# Nanobody side chains against a bacterial nucleotidyltransferase

The target is a bacterial nucleotidyltransferase family protein: MVTIREIEEKIKKNLPAIKNQFKVIEMGIFGSVVRNEQTRKSDIDILVVLEDEHNDLFNFIRLKNYLEDLFHKKVDLVMKEGIKPRIKDKILKEVQYV

The starting nanobody, numbered sequentially rather than by an antibody scheme: EVQLVESGGGLVEAGGSLRLSCVASGLTIVIIFMAWFRQVPGQEREFVSHINWNRGTAYYADSVKGRFTISRDNAKNAMYLQMNELKPDDTAVYYCAAFGFPLDPDEPPGLVPFWGQGTQVTVSS

In silico complex, binder last:
Amino acid sequence: MVTIREIEEKIKKNLPAIKNQFKVIEMGIFGSVVRNEQTRKSDIDILVVLEDEHNDLFNFIRLKNYLEDLFHKKVDLVMKEGIKPRIKDKILKEVQYV
Amino acid sequence: EVQLVESGGGLVEAGGSLRLSCVASGLTIVIIFMAWFRQVPGQEREFVSHINWNRGTAYYADSVKGRFTISRDNAKNAMYLQMNELKPDDTAVYYCAAFGFPLDPDEPPGLVPFWGQGTQVTVSS
């Protein structure tokens, strides 16, 4: 079972590469792992903002694949602009930025 | 459920032009990207172009760059592909795709794709 601390440490270690390769402005963790409600089968929920000139489908997919390889778990990668309207405030309050 | 309906395909002579349209309805997602892919029988689908839905930034495959222009009308939930200087090699079934995040808070928040049925483009020499 993956903890929020383990996820943060892996991201922190790789953050220079993540920002440089994928042009990430902002990255945060949210969902069940932040609430300590995750199960062994839980996906990891990651919030991201990409630079405007690299905010394209293929960069998004490549980042998702990179994170899944990093964590050895399925990642639900979400762009900040794609947060569901009805839960936007709740997610933004709980997100832990790295 | 998301439905994507393509139109505008057909038969055209080399050097001619066509304009494809894709209209999205039944939106159960927040659309982030829309795209055009094409497929020749016996081959894998090939990327043609995509557009960031809100920002309007467009990307093109090298093979169509300078000849094709993608655009969108957010108010109509529509995407277009203007295809100029068509070549026989552009002959394919063209598919509209939409990529977005589910609106239903009970669904997983990941990016999900939806595909249209395809429209045939045939370029004769």

All structures, and all judgments of whether binding rises, falls or holds, are computed rather than measured.

## Around target Leu57 and Met79

After p.Phe99Glu in CDR3, the predicted affinity for the target is lower. In the starting design, Phe99 rests against Leu57 on a target helix, whereas the variant has no reliable bound structure. Placing a carboxylate against leucine probably costs hydration without supplying a polar partner. The starting design remains the current lead.

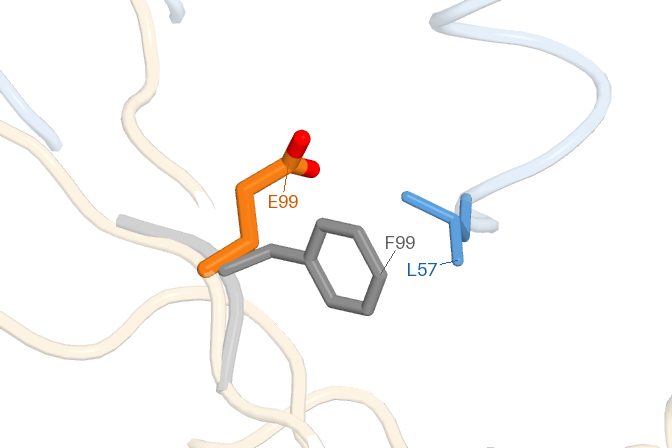
The p.Phe99Glu variant laid onto the earlier design's pose near Leu57, with the old side chain gray, the new one orange and target residues blue. These views use one predicted model apiece and draw its polar contacts as dashes; the text goes by what most predictions agree on, which may be fewer bonds.

The p.Ile32Pro variant shows reduced predicted binding. Ile32, in CDR1, lies against Met79 on a target strand, a natural pairing of nonpolar side chains. Proline is shorter and restricts the backbone, so it may disturb both the contact and the loop. Its placement is uncertain, and Ile32 stays.

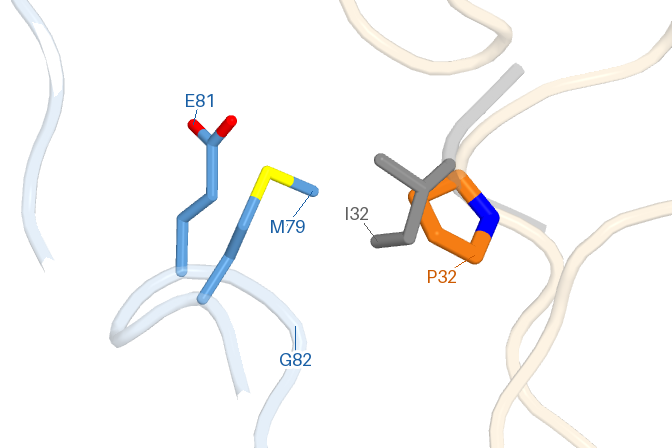
Position 32 in p.Ile32Pro, with target Met79, Glu81 and Gly82.

For p.Phe99Tyr, the model reports impaired binding. Tyrosine keeps the ring that meets target Leu57 and adds only a hydroxyl, yet no dependable complex emerges. The site may lack room or a hydrogen-bond partner for that group, and the mutation is dropped.

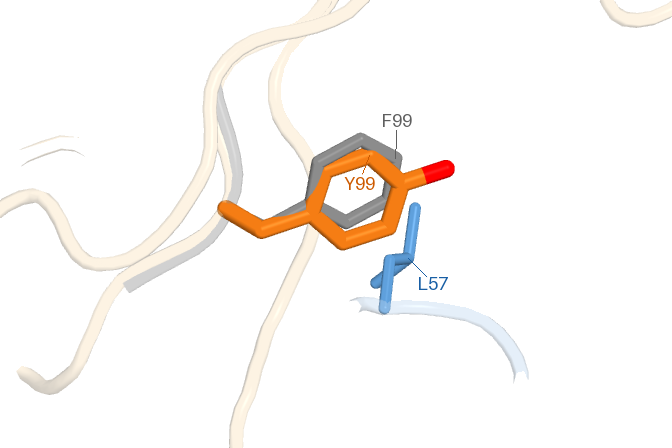
The p.Phe99Tyr mutation beside target Leu57.

The sequence containing p.Phe101Tyr and p.Pro105Asp, both in CDR3, is predicted to bind more loosely. In the current lead, Phe101 spans target Phe60, Val78, Met79 and Gly82, while Pro105 touches target Ile87. Both mutations add polarity at nonpolar contacts, but without a trustworthy pose their effects cannot be separated. Neither is kept.

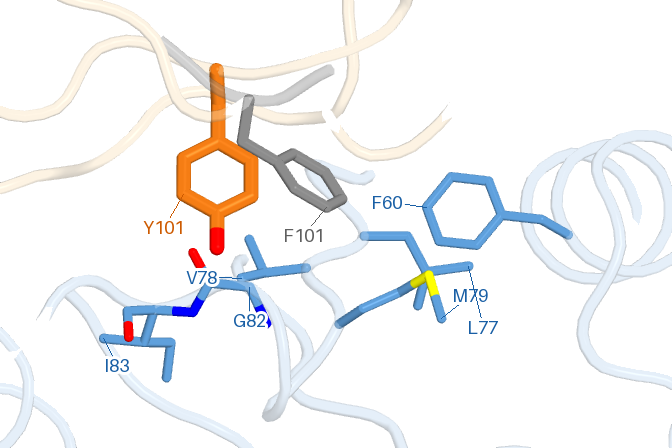
The p.Phe101Tyr mutation of the double variant, with target Phe60, Leu77, Val78, Met79, Gly82 and Ile83.

Taken alone, p.Phe101Tyr looks like a step backward in the prediction. Even with Pro105 intact, the nanobody cannot be placed with confidence. In this sequence, the hydroxyl may be hard to accommodate where the plain ring meets target Phe60, Val78 and Met79. Phe101 stays.

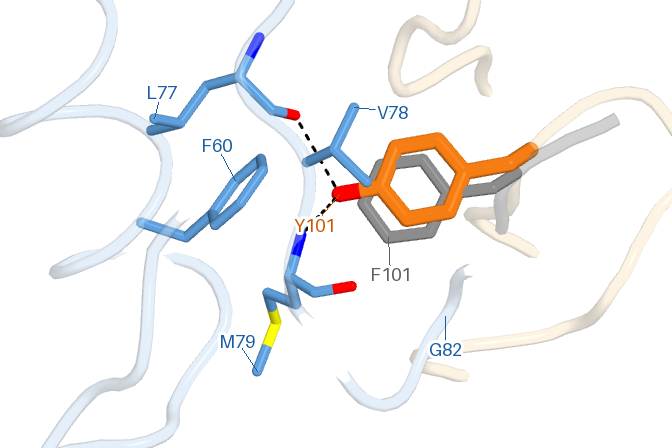
The single mutation p.Phe101Tyr among target Phe60, Leu77, Val78, Met79 and Gly82.

After p.Phe99Leu, the computed affinity is lower. Leucine is a chemically reasonable partner for target Leu57, but the binding geometry is again unresolved and the current lead stands. Since glutamate, tyrosine and leucine all fare worse, position 99 seems to need phenylalanine's particular combination of size, flatness and nonpolar character.

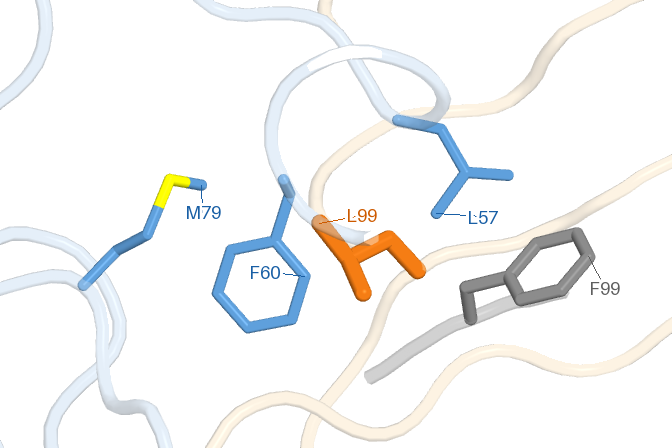
The p.Phe99Leu mutation near target Leu57, Phe60 and Met79.

## Target Asp56 and the neighboring helix

The p.Tyr59Phe variant shows essentially unchanged predicted binding. This CDR2 position leans on Asp56 in a target loop with either ring, and binder Arg55 picks up packing against target Asp52. The tyrosine hydroxyl therefore appears dispensable. With no clear gain, the mutation is not carried forward.

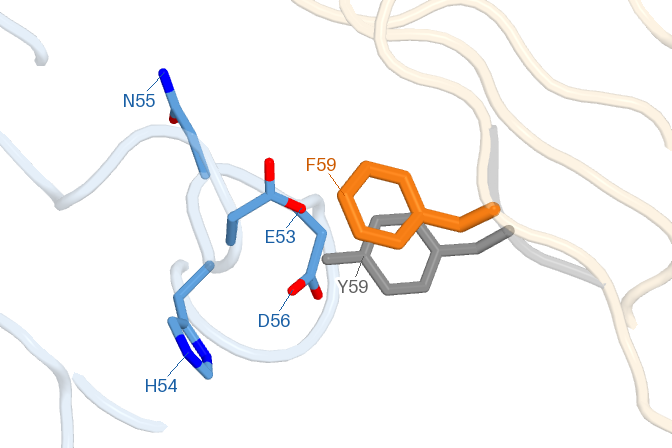
The p.Tyr59Phe mutation beside target Glu53, His54, Asn55 and Asp56.

For p.His50Leu with p.Pro105Met, the model indicates impaired binding. His50, in CDR2, packs against target Leu57 and Phe58 and hydrogen-bonds to the Leu57 backbone, a bond that a leucine side chain cannot make. Methionine replaces the rigid proline at target Ile87 with a flexible chain. Either could matter, but no convincing complex is available to decide, and both are discarded.

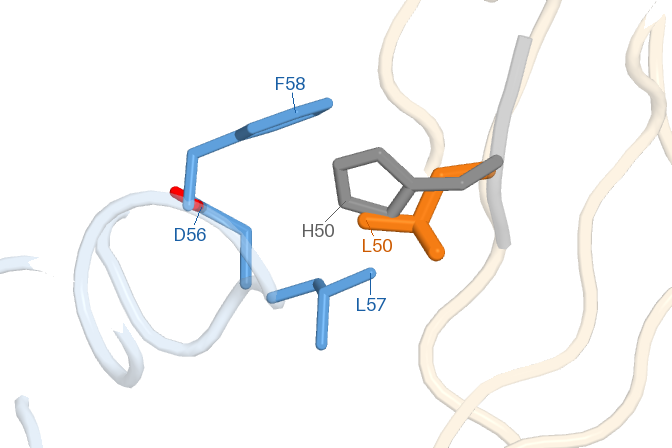
The p.His50Leu mutation of the double variant, with target Asp56, Leu57 and Phe58.

The sequence containing p.Tyr59Phe and p.Phe101Leu is expected to bind more loosely, and its pose is uncertain. Because p.Tyr59Phe alone is about neutral, suspicion falls on Leu101. A smaller, branched side chain may not cover the target surface from Phe60 to Gly82 as a ring does. The current lead is unchanged.

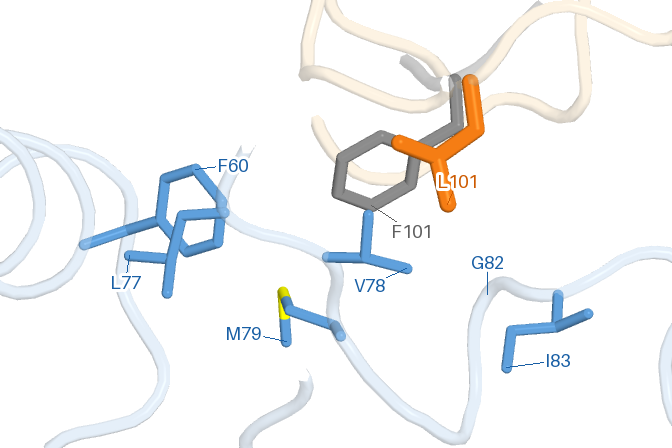
The p.Phe101Leu mutation of the double variant, among target Phe60, Leu77, Val78, Met79, Gly82 and Ile83.

## The target loops bearing Asn55 and Lys84

The p.Pro109Asn mutant looks like an improvement in the model. Pro109, in CDR3, simply sits against target Asp76 and Val78. Asparagine keeps the Val78 contact, reaches target Phe30 and forms hydrogen bonds with target Asp45 and Lys84. An amide can both donate and accept hydrogen bonds, which plausibly suits a site offering an acid and an amine. This variant becomes the current lead.

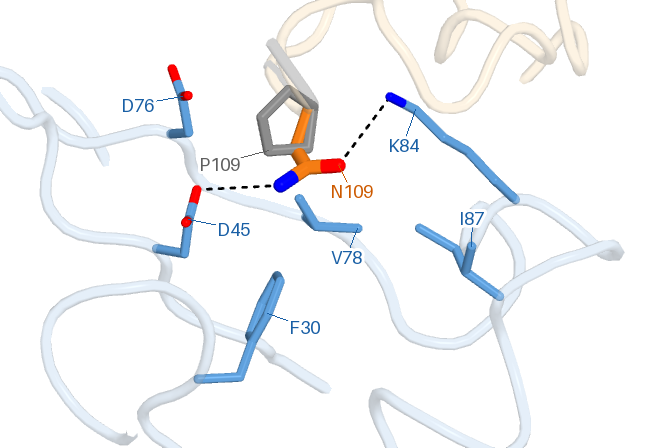
The p.Pro109Asn mutation with target Phe30, Asp45, Asp76, Val78, Lys84 and Ile87.

After p.Asn52Gln in CDR2, the predicted affinity is higher. Asn52 hydrogen-bonds to the backbone of target Asn55, and glutamine preserves that bond while also packing against the residue. Its extra methylene may allow a closer fit. Although binder Asn109 loses touch with target Val78, the current lead now carries both Gln52 and Asn109.

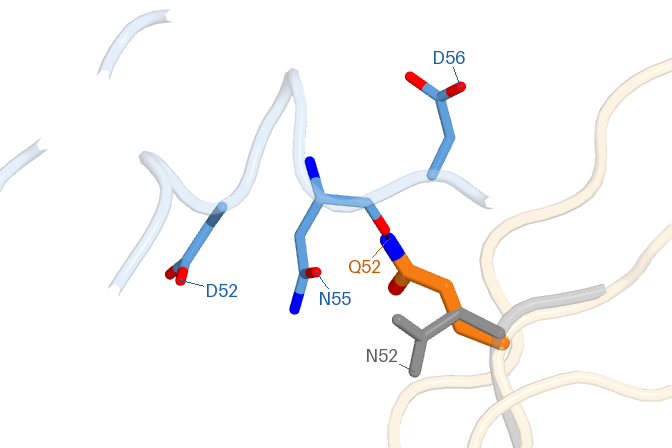
The p.Asn52Gln mutation near target Asp52, Asn55 and Asp56.

The p.Pro105Gln variant shows reduced computed binding and is set aside. In the current lead, Pro105 lies against target Arg86 and Ile87. Glutamine gives up this packing and bonds to target Lys84 through its backbone, while binder Asp104 and Glu107 lose their backbone bonds to that lysine. Binder Leu103 also leaves target Pro85, and new contacts from binder Pro108 to target Phe30, Val78 and Ile91 evidently do not compensate. Proline probably holds CDR3 in a shape that fits this target loop.

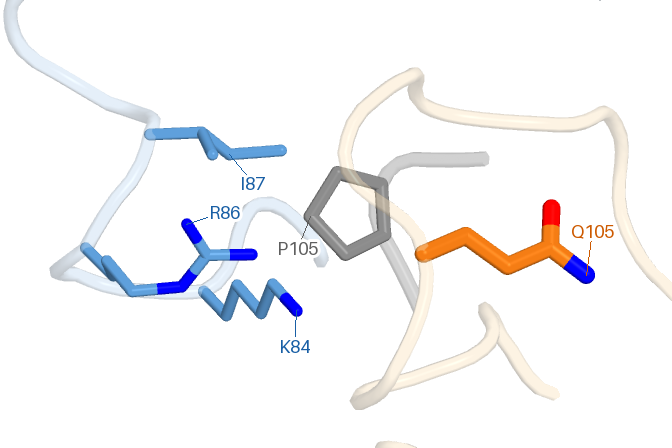
The p.Pro105Gln mutation beside target Lys84, Arg86 and Ile87.

## The helix face and the CDR1 and CDR2 contacts

For p.Leu111Trp, the model reports severely impaired binding. Leu111, in CDR3, meets Phe60 on the target helix, and with tryptophan no credible docking arrangement is found. The indole may simply be too bulky for the space, so leucine is retained.

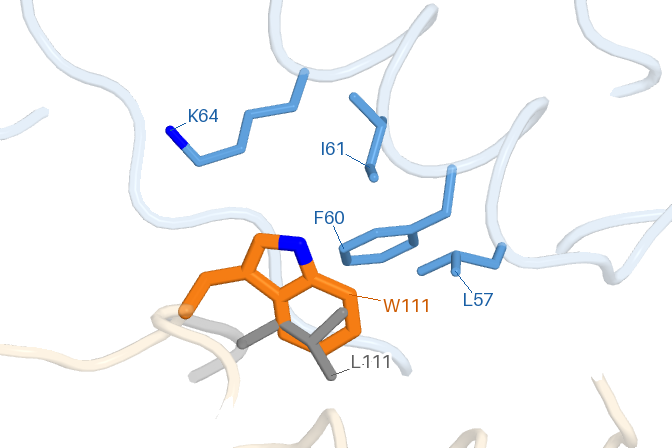
The p.Leu111Trp mutation near target Leu57, Phe60, Ile61 and Lys64.

The sequence containing p.Val30Ile and p.Tyr59Trp is predicted to bind far more tightly. In CDR1, Val30 only grazes target Glu81 and Gly82, whereas the longer isoleucine settles against Gly82 and Pro85. In CDR2, tryptophan extends the contact with target Asp56 to include Asn55, while binder Gln52 loses its hydrogen bond to the Asn55 backbone. Broader packing is a likely explanation, but neither mutation is tested alone, so the credit belongs to the pair. Both enter the current lead.

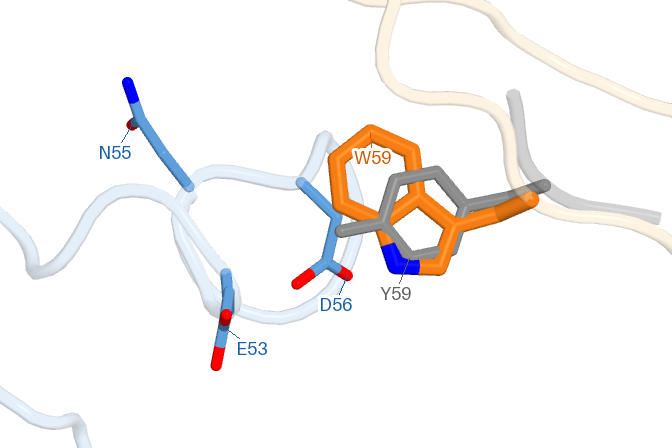
The p.Tyr59Trp mutation of the double variant, with target Glu53, Asn55 and Asp56.

## CDR3 along the target strands

In the prediction, p.Asn109Leu looks like a large step backward. Leucine resembles asparagine in size and touches target Phe30, Asp76 and Lys84, but it cannot form the hydrogen bonds to Asp45 and Lys84. Binder Leu103 and Pro105 also lose contact with target Pro85 and Ile87, respectively. Filling the space is apparently not enough among these charged groups, and Asn109 stays.

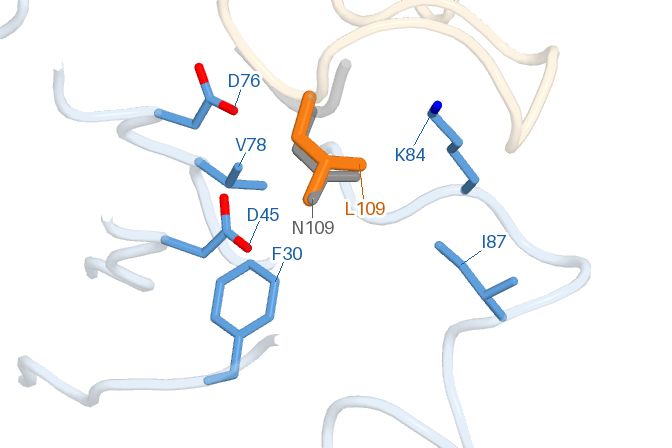
The p.Asn109Leu mutation with target Phe30, Asp45, Asp76, Val78, Lys84 and Ile87.

After p.Asn109Pro, which restores the starting residue, the expected affinity is much lower. Proline returns to target Asp76 and Val78, giving up the Phe30 contact and the bonds to Asp45 and Lys84. As with leucine, the neighboring CDR3 contacts with target Pro85 and Ile87 disappear. Asn109 is kept, and its hydrogen bonds seem to help position the rest of the loop.

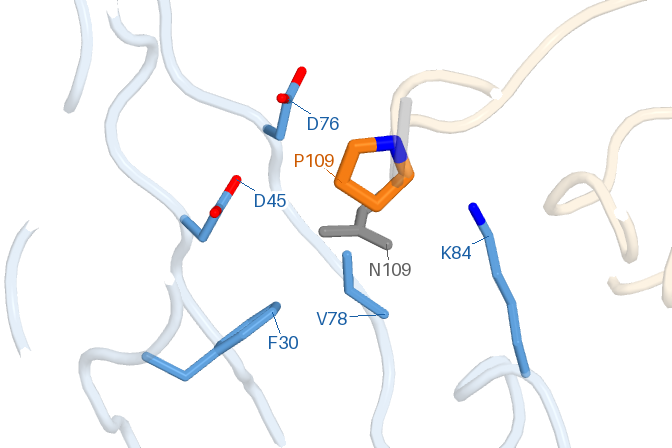
The p.Asn109Pro mutation with target Phe30, Asp45, Asp76, Val78 and Lys84.

Made in the current lead, the p.Phe101Tyr variant shows roughly unchanged predicted binding. Tyrosine keeps the packing on target Val78 and Gly82, and trades that on Phe60 and Met79 for hydrogen bonds to the backbone of Leu77 and Met79. Binder Gln52 gains a bond to target Glu81 and binder Pro108 a backbone bond to target Lys84, while Asn109 loses its bond to that lysine. These exchanges appear to cancel, so Phe101 remains. The same mutation is unfavorable in the starting design, so its effect depends on the surrounding sequence, although the contacts do not establish why.

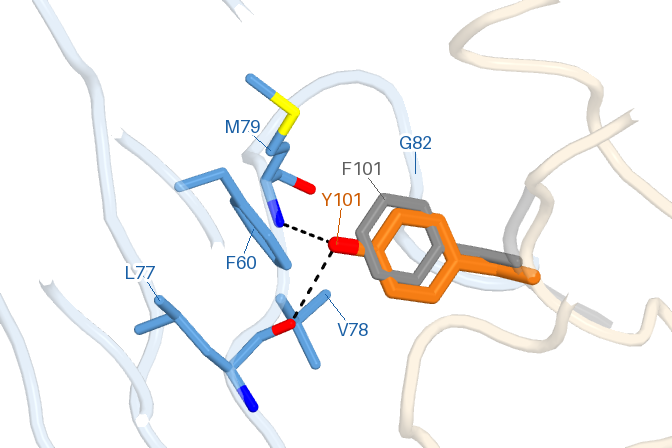
The p.Phe101Tyr mutation in the current lead, among target Phe60, Leu77, Val78, Met79 and Gly82.

## The whole interface

The best design overall carries p.Val30Ile, p.Asn52Gln, p.Tyr59Trp and p.Pro109Asn. It has a confidently modelled interface and is predicted to bind far better than the starting nanobody.

Its sequence is: EVQLVESGGGLVEAGGSLRLSCVASGLTIIIIFMAWFRQVPGQEREFVSHIQWNRGTAWYADSVKGRFTISRDNAKNAMYLQMNELKPDDTAVYYCAAFGFPLDPDEPNGLVPFWGQGTQVTVSS

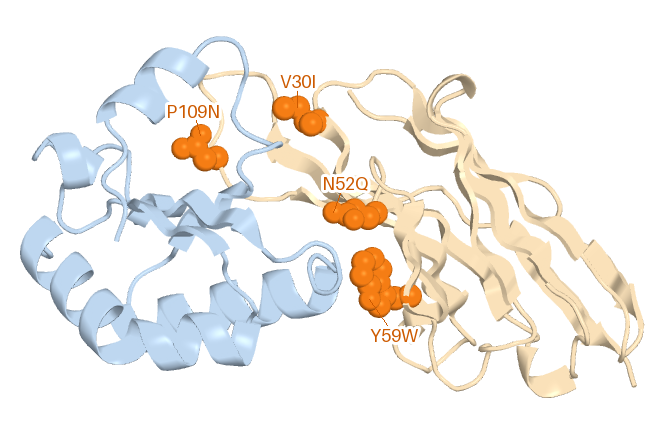
The final complex, with the target pale blue, the binder pale orange and side chains that differ from the start as orange spheres.

The predictions favor a closely fitted nonpolar center. On the binder, this means Phe99 against target Leu57, Ile32 against Met79, Leu111 against Phe60, and an aromatic ring at 101 across Val78 and Gly82. Phenylalanine is the safer ring there, since tyrosine is tolerated only in the later sequence. Binder Phe33 and Phe47 add packing on the target helix but are never varied.

Around this center, the predictions favor polar groups with specific partners, above all Asn109 between target Asp45 and Lys84. Pro105 appears to keep CDR3 aligned with the target's Lys84 loop. Binder His50 bonds to the target Leu57 backbone and Arg55 forms a salt bridge with target Asp52, though neither is tested alone. Larger side chains are favored as the pair Ile30 and Trp59, which cover target Gly82 and Pro85 and target Asn55 and Asp56, respectively. Gln52 is favored when introduced, but its original hydrogen bond does not survive into the final model.

The changes to avoid, according to the predictions, are glutamate, tyrosine or leucine at binder position 99, proline at 32, glutamine at 105 and probably leucine at 101. The heaviest predicted penalties come from tryptophan at 111 and from nonpolar replacements for the amide at 109.